Q: What are we starting from? The target is a Streptococcus alanine--tRNA ligase sequence, possibly a single domain: MKEKAAAAAAGDVFKNVQEANGHRYIASQVSVSDAGALRTFADNWKQKDYSDVLVLVAAIGDKVNVLVASKTKDVHAGNVIKELAPIVDGRGGGKPDMAMAGGSNQAKIQELLDAVAGKL

The starting binder is a nanobody: EVQLVESGGGLVQPGGSLTLSCAASGSISSFDLMAWYRQAPGKKRELVAGITRSGTAVYMDSVKGRFTISRDNAKNSVYLQMNSLRAEDTAVYYCAAFRMGGEYEEYWGQGTLVTVSS

The two are predicted to dock like this:
């Protein structure tokens, strides 16, 4: 039996759209081997109207990488990152439309994903 | 601060090939992603191809099988081999570099024009 490939298509990542505080959002953990791949997911997300906000988390080695992207002026990606990053013992920042963080607490990834709704 | 300079753009017929080069003013080995973006007139800038620090390449669907991204850390350079060019590939192509985690950093080149026309 072949293991599931970690290279799921970007569209599969963007299927589970949720809603909070009037914003459609995606919050998902992705399997990538490099932090750079998270940025490419955000670029793909920008090409279609999948959601207003994107939050991706990846466990890479013993670290956690978090990306937030926003298409709406009502949600500042940099501010959301600053609120989410401490959950995984991390730091980060960015611009209103895109921000990233690095952290170390892989045990808290699901807690971070669950917290997204309250930070929008 | 790192400066990125693109070269290799020009006019080419449909079906032709071009190689774009991106030369960095400093080491590129620490960037988490080096990438090529393009922007056609009246359109949003879009990712064309990216290559991670570990050498994993990603491509937009429309260029898969036609374009190849590569990096040479020793020469602080990133390349985009573009084959089987189409009119739809006409755009200004930008090199970009990203450092992620701790301090988020992004650097952009000035762009190089690729025109695919008969």
């Amino acid at each position: 039996m072949k293991e599931k490939a970690a290279a799921a298509a970007a569209g599969d990542v963007f299927k589970n759209v949720q809603e909070a505080n009037g914003h459609r959002y995606i919050a998902s953990q992705v399997s990538v081997s490099d932090a750079g791949a998270l940025r490419t997911f955000a670029d793909n997300w920008k090409q279609k109207d999948y959601s207003d906000v994107l939050v991706l988390v990846a466990a890479i080695g013993d670290k956690v990488n978090v990306l937030v992207a926003s298409k709406t002026k009502d949600v500042h990606a940099g501010n959301v990152i600053k609120e989410l990053a401490p959950i995984v013992d991390g730091r980060g920042g960015g611009k209103p439309d895109m921000a990233m963080a690095g952290g170390s607490n892989q045990a808290k990834i699901q807690e971070l994903l669950d917290a997204v709704a309250g930070k929008l | 601060e790192v400066q990125l300079v693109e070269s290799g753009g020009g006019l080419v017929q449909p079906g032709g090939s071009l190689t774009l080069s991106c030369a960095a003013s400093g080491s590129i080995s620490s960037f988490d992603l080096m990438a090529w973006y393009r922007q056609a007139p009246g359109k949003k800038r879009e990712l064309v191809a990216g290559i991670t620090r570990s050498g994993t390449a990603v491509y937009m669907d429309s260029v898969k099988g036609r374009f190849t991204i590569s990096r040479d850390n020793a020469k602080n350079s990133v390349y985009l081999q573009m084959n089987s060019l189409r009119a739809e590939d006409t755009a200004v192509y930008y090199c970009a570099a990203f450092r992620m985690g701790g301090e988020y950093e992004e650097y952009w080149g000035q762009g190089t024009l690729v025109t695919v026309s008969s």

Where do they meet?

A: The site spans the target's helical residues from Ala35 to Gln47, loop residues Ser33 and Asp34, and strand residues including Gly93, Lys95, Met98 and Met100. The nanobody uses its three CDR loops and part of its framework. Numbering is sequential along each chain and follows no antibody scheme. All structures and outcomes here come from computation, not measurement.

Q: What does Glu103Val do in the first trial?

A: Binder Glu103, in CDR3, has no steady target contact. The mutation leaves the score essentially unchanged, so the starting design remains the current lead. Valine makes no steady contact either, which probably explains the tolerance.

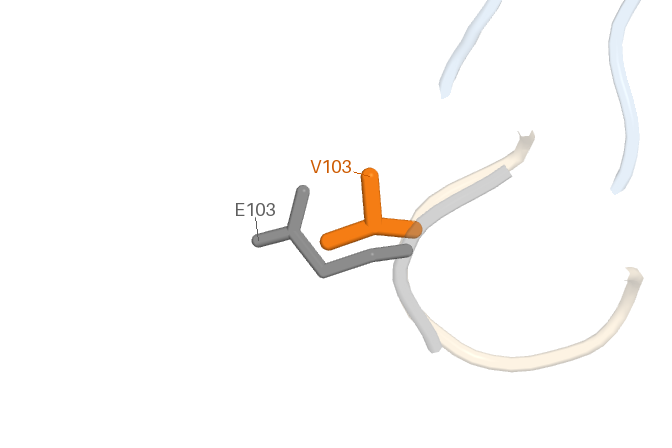
Glu103Val, with the old side chain gray and the new one orange; target residues, blue in close-ups, are too distant to appear here. Dashes in these pictures mark polar contacts in a single prediction; the text goes by what most predictions agree on, which may be fewer bonds.

Q: What about Asp32Lys with Tyr104Ile?

A: Asp32 in CDR1 rests against target Ala35, while Tyr104 in CDR3 hydrogen-bonds to target Arg39 and touches target Met100. The pair is far inferior by the score. The binder can no longer be placed reliably, and neither mutation can be blamed individually.

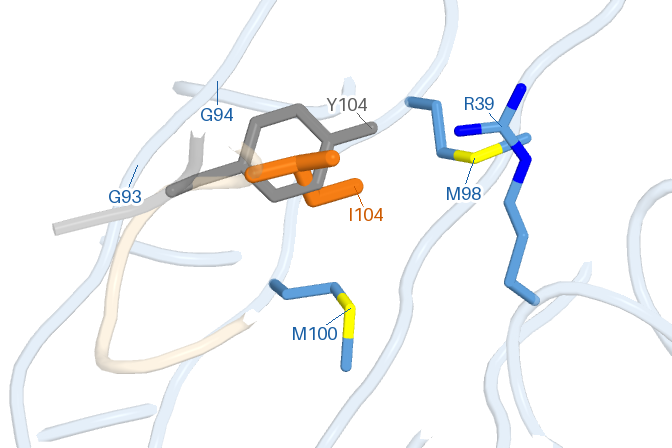
Tyr104Ile beside target Arg39, Met98 and Met100.

Q: How does Phe98Gln fare?

A: Phe98 in CDR3 lies against target Arg39. The modelled interface deteriorates sharply, leaving no dependable pose. An aromatic ring can stack against arginine's flat, charged end, and glutamine may be a poor substitute.

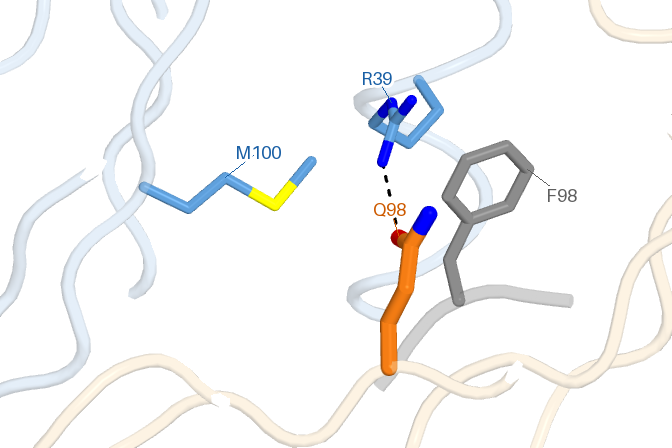
Phe98Gln with target Arg39 and Met100.

Q: And Thr56Ser?

A: Thr56 in CDR2 grazes target Ser33 and Asp34. The score is about level, and the current lead stays. Serine grazes the same residues, suggesting that threonine's methyl group adds little here.

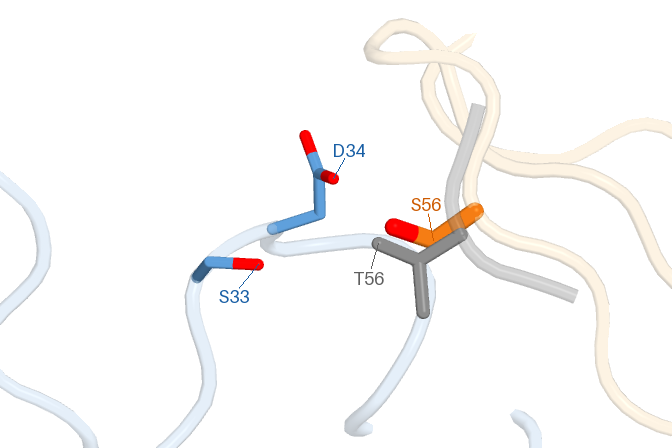
Thr56Ser near target Ser33 and Asp34.

Q: What happens with Ser54Lys and Gly101Asp together?

A: Ser54 in CDR2 hydrogen-bonds to target Asp34, and Gly101 in CDR3 brushes target Ala101 and Gly102. The modelled interface improves, and both mutations enter the current lead.

Binder Lys54 hydrogen-bonds to the backbone of target Ser33 and lies against Asp34, while binder Asp101 has no steady contact. In the framework, the Arg45 backbone gains a hydrogen bond to target Gln47, and Val58 loses contact with target Thr40. A positive charge near an aspartate may help, but the two mutations' contributions cannot be separated.

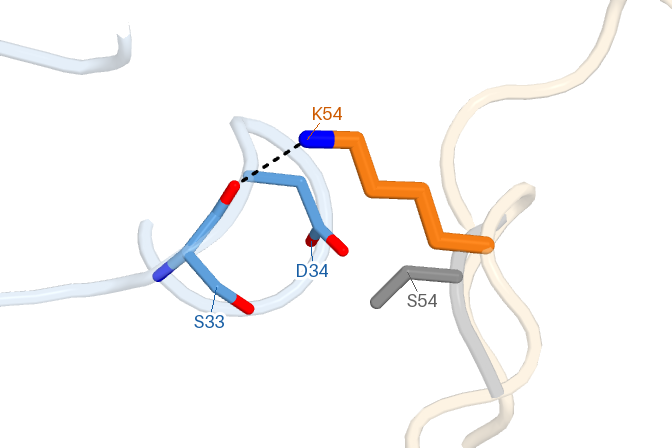
Ser54Lys with target Ser33 and Asp34.

Q: What does Leu33Asp do?

A: Leu33 in CDR1 sits against the target helix around Arg39 and Thr40. By the score, aspartate is far inferior. No reliable pose emerges, plausibly because a short, charged side chain loses the nonpolar packing and is costly to bury.

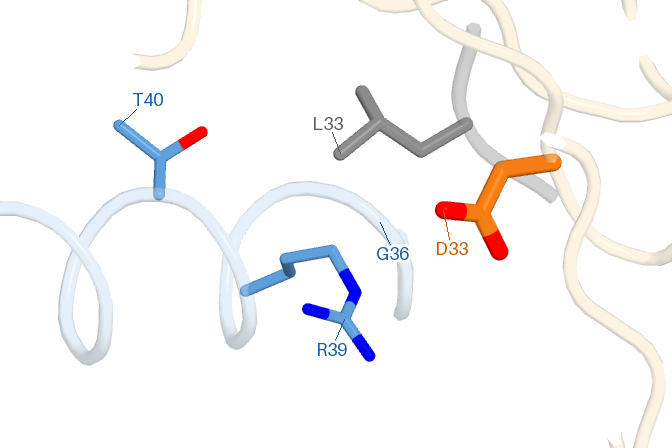
Leu33Asp with target Gly36, Arg39 and Thr40.

Q: How about Thr56Glu?

A: Binder Thr56 still only skims target Ser33 and Asp34. The modelled interface deteriorates. Glu56 hydrogen-bonds to target Ser33 and the binder's Lys54 backbone to target Asp34, but binder Met100 loses contact with target Arg39. That loss, or placing an acid near Asp34, may outweigh the new bonds.

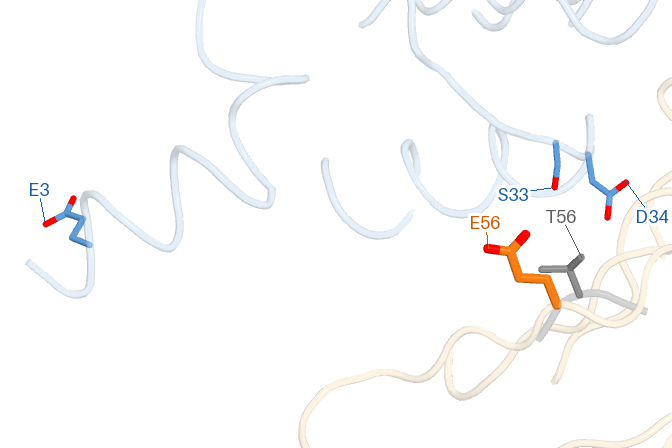
Thr56Glu near target Glu3, Ser33 and Asp34.

Q: What comes of Asp32Arg with Tyr104Pro?

A: In the current lead, binder Asp32 just reaches target Gly36. Binder Tyr104 hydrogen-bonds to target Arg39, nestles against Arg39, Met98, Ala99 and Met100, and shares a backbone hydrogen bond with Gly93. This variant is far inferior by the score and has no trustworthy pose. Proline lacks both the aromatic ring and a backbone NH, though either mutation could contribute.

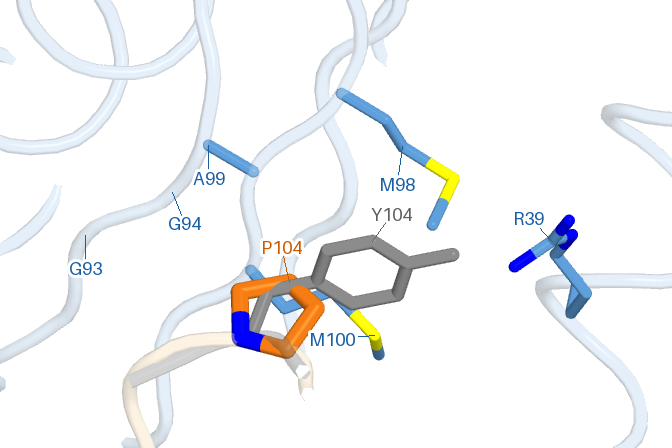
Tyr104Pro among target Arg39, Gly93, Met98 and Met100.

Q: And Thr56Asp?

A: Binder Thr56 lightly touches target Ser33 and Asp34. Aspartate proves inferior by the score. It forms a salt bridge with target Lys2, but binder Thr52 loses its hydrogen bond to target Asp34 and its contact with Gly36. Binder Asp32 also ends up near the like-charged target Asp34. The bridge apparently fails to repay those costs.

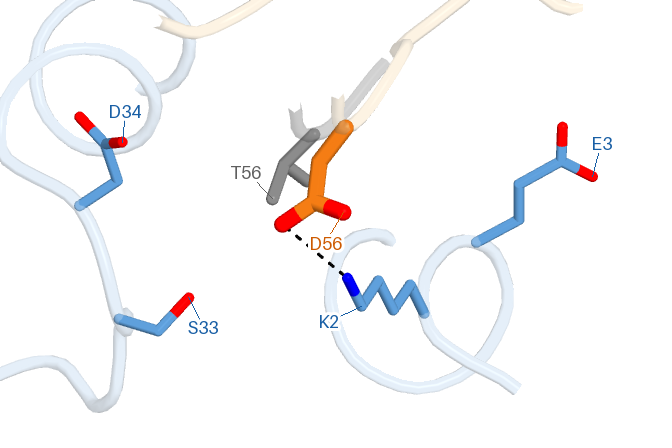
Thr56Asp with target Lys2, Glu3, Ser33 and Asp34.

Q: What does Tyr104Pro do alone?

A: Binder Tyr104 links target Arg39 to the strands around Gly93 and Met100. With proline, the modelled interface deteriorates greatly. Proline touches target Gly93 and Met100 but makes neither of tyrosine's hydrogen bonds. Binder Arg45 loses its bond to target Gln47, although binder Val58 regains target Thr40. This mutation suffices for a large loss, probably through reduced packing and hydrogen bonding.

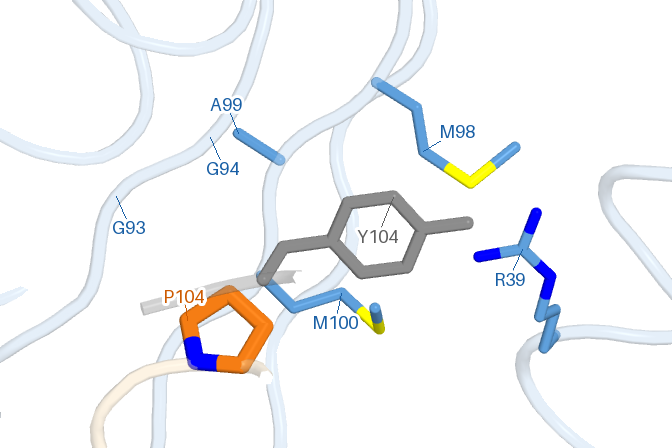
Tyr104Pro beside target Arg39, Gly93 and Met100.

Q: How does Thr56Lys turn out?

A: It replaces the threonine at the edge of target Ser33 and Asp34, and the result is inferior by the score. Lysine rests against target Glu3, which does not explain the decline. Since both signs of charge fare worse, this position may prefer a small, neutral side chain.

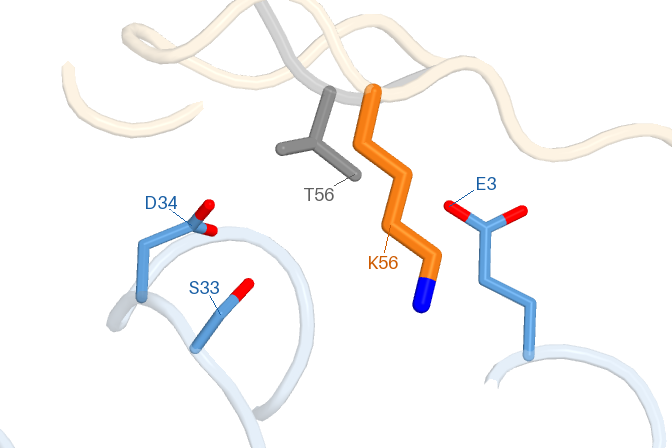
Thr56Lys near target Glu3, Ser33 and Asp34.

Q: What about Gly102Ser with Tyr104Thr?

A: Binder Gly102 brushes target Gly92, Gly93 and Met100, while binder Tyr104 holds target Arg39 and the strands. The modelled interface deteriorates severely. The pose shifts, Ser102 makes only glancing contacts, Thr104 scarcely reaches target Met100, and binder Arg45 loses its bond to target Gln47. Losing tyrosine is a likely cause, though this trial does not isolate it.

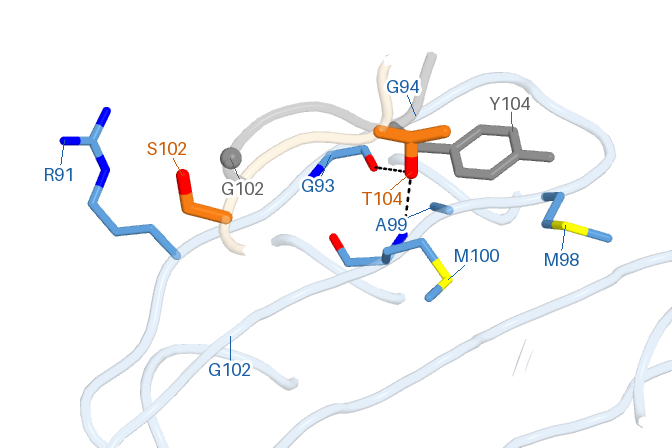
Gly102Ser and Tyr104Thr with target Arg91, Gly93, Met98 and Met100.

Q: What happens with Phe98Trp?

A: Binder Phe98 leans on target Arg39. Tryptophan is far inferior by the score, and no convincing pose is found. Being aromatic is evidently not enough; together with the glutamine result, this suggests that phenylalanine's size and shape matter.

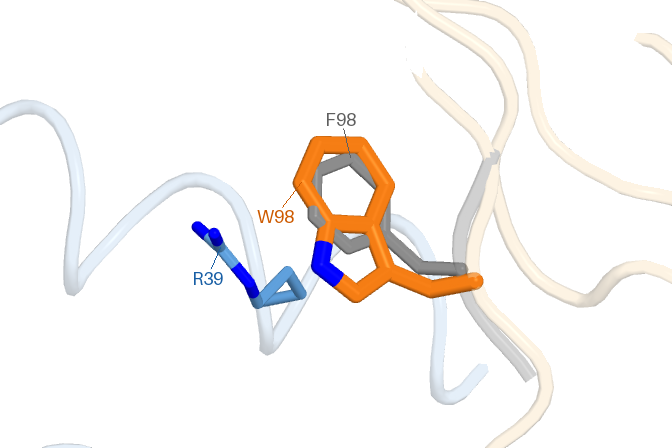
Phe98Trp laid onto the earlier design's pose, beside target Arg39.

Q: And Tyr104Leu?

A: Binder Tyr104 supplies packing plus hydrogen bonds to target Arg39 and Gly93. The modelled interface deteriorates. Leucine keeps contact with target Met98 and Met100, but both bonds go, as does binder Arg45's bond to target Gln47. The retained nonpolar packing may explain why the loss is smaller than with proline.

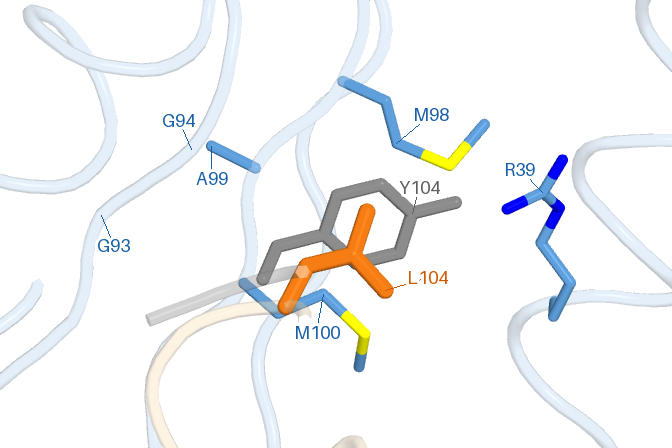
Tyr104Leu among target Arg39, Gly93, Met98 and Met100.

Q: What does Met100Leu do?

A: The binder's Met100, in CDR3, touches Ala35, Gly36, Arg39 and Met100 of the target. Leucine is superior by the score and joins the current lead. It keeps those contacts except Gly36. Its less flexible side chain may fit at a lower cost in mobility, but the contacts alone do not explain the gain.

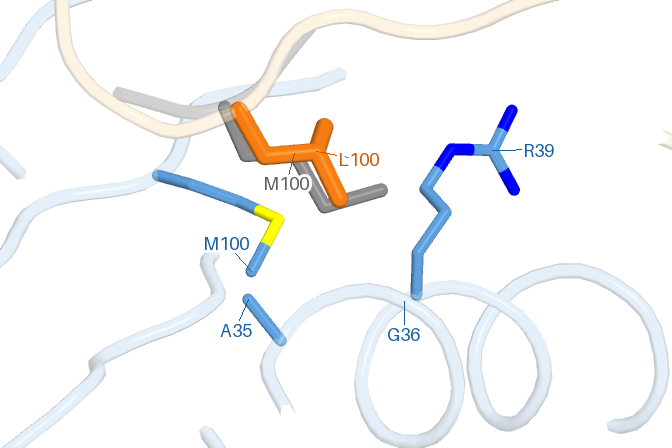
Binder Met100Leu with target Ala35, Gly36, Arg39 and Met100.

Q: How does Ala57Leu fare?

A: Ala57 in CDR2 has only a faint contact with target Glu3. The modelled interface improves, and the mutation is carried forward. Leucine's contact is just as faint, but neighbouring Thr56 now hydrogen-bonds to target Ser33 and Asp34. The benefit may therefore be indirect, through the positioning of the loop.

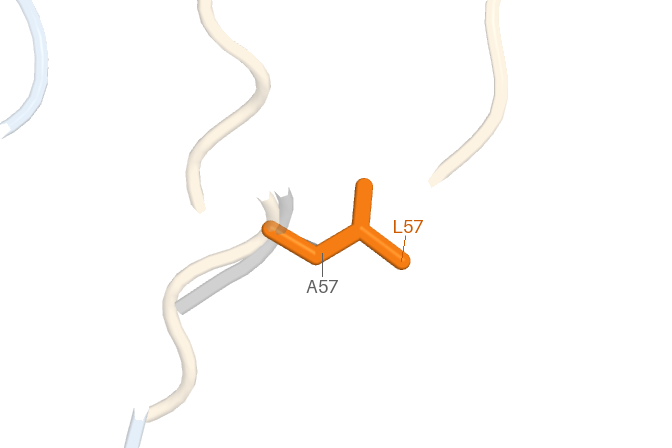
Ala57Leu, with no target residue near enough to draw.

Q: What about Asp32Tyr with Phe98Arg?

A: Binder Asp32 grazes target Gly36, and binder Phe98 lies against target Arg39. The combination is far inferior by the score, with no reliable placement. Arginine could repel target Arg39, and the other Phe98 replacements suggest that losing the ring's fit matters, but Asp32Tyr may share responsibility.

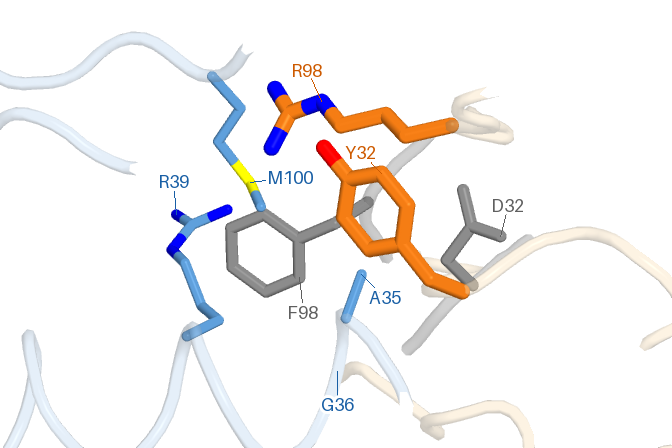
Asp32Tyr and Phe98Arg with target Ala35, Gly36, Arg39 and Met100.

Q: What comes of Val58Lys?

A: In the current lead, Val58 in CDR2 again touches target Thr40. The score hardly moves, so valine stays. Lysine contacts target Ala37 and Thr40, its hydrocarbon stem perhaps standing in for valine.

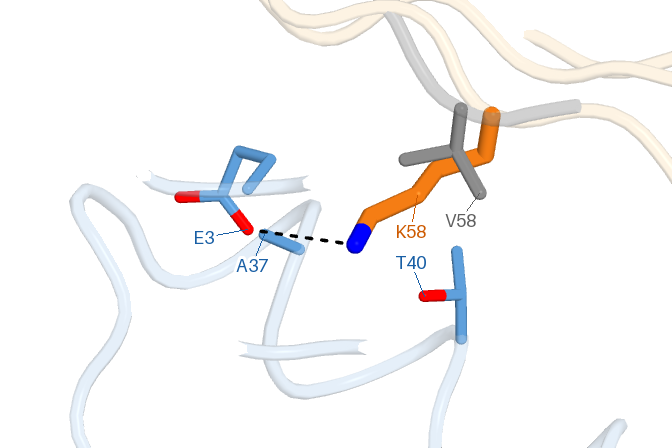
Val58Lys near target Glu3, Ala37 and Thr40.

Q: And Leu33Asn?

A: Binder Leu33 rests on target Arg39 and Thr40. The modelled interface deteriorates drastically, and the pose becomes uncertain. Neutral asparagine suffers much as aspartate does, so lost nonpolar packing is a likelier explanation than charge alone.

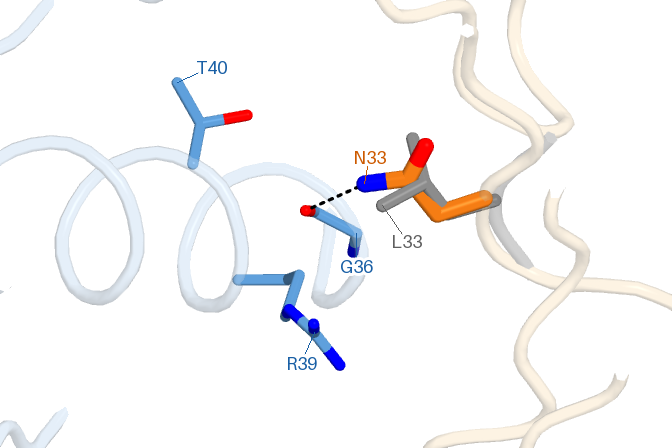
Leu33Asn with target Gly36, Arg39 and Thr40.

Q: Which design is best overall?

A: The one carrying Ser54Lys, Ala57Leu, Met100Leu and Gly101Asp. It is far superior to the start by the score, with a confidently predicted interface. Its sequence is: EVQLVESGGGLVQPGGSLTLSCAASGSISSFDLMAWYRQAPGKKRELVAGITRKGTLVYMDSVKGRFTISRDNAKNSVYLQMNSLRAEDTAVYYCAAFRLDGEYEEYWGQGTLVTVSS

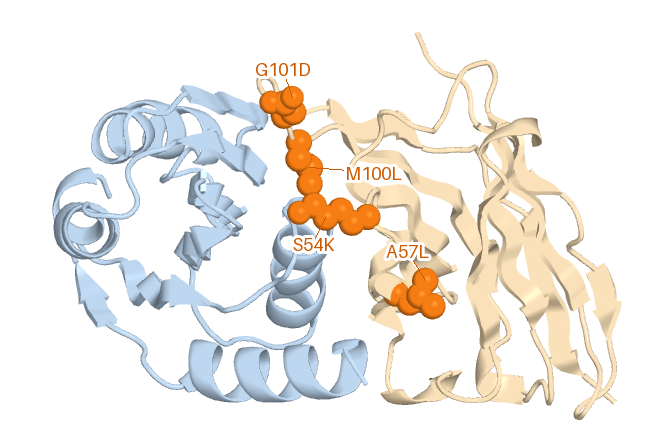
The final complex, with the target pale blue, the binder pale orange and side chains that differ from the start as orange spheres.

Q: What does this target want from a binder?

A: The predictions favor surrounding target Arg39 with the binder's nonpolar Leu33, closely fitting Phe98, Leu100, and Tyr104, which both hydrogen-bonds to it and packs against the strands. Binder Glu106 adds salt bridges to target Arg39 and Lys95, while framework Tyr37 and Leu47 meet target Asp43, though no trial varies these binder residues.

At target Ser33 and Asp34, they favor hydrogen bonds from binder Thr52, Lys54 and a small, neutral residue at 56, with leucine at 57 possibly positioning the loop. Binder positions 58 and 103 tolerate the substitutions tried.

They disfavor small polar residues at binder position 33, charges at 56, and every tested replacement of Phe98 or Tyr104. A new hydrogen bond or salt bridge at the rim need not improve predicted binding when established contacts are lost along with it.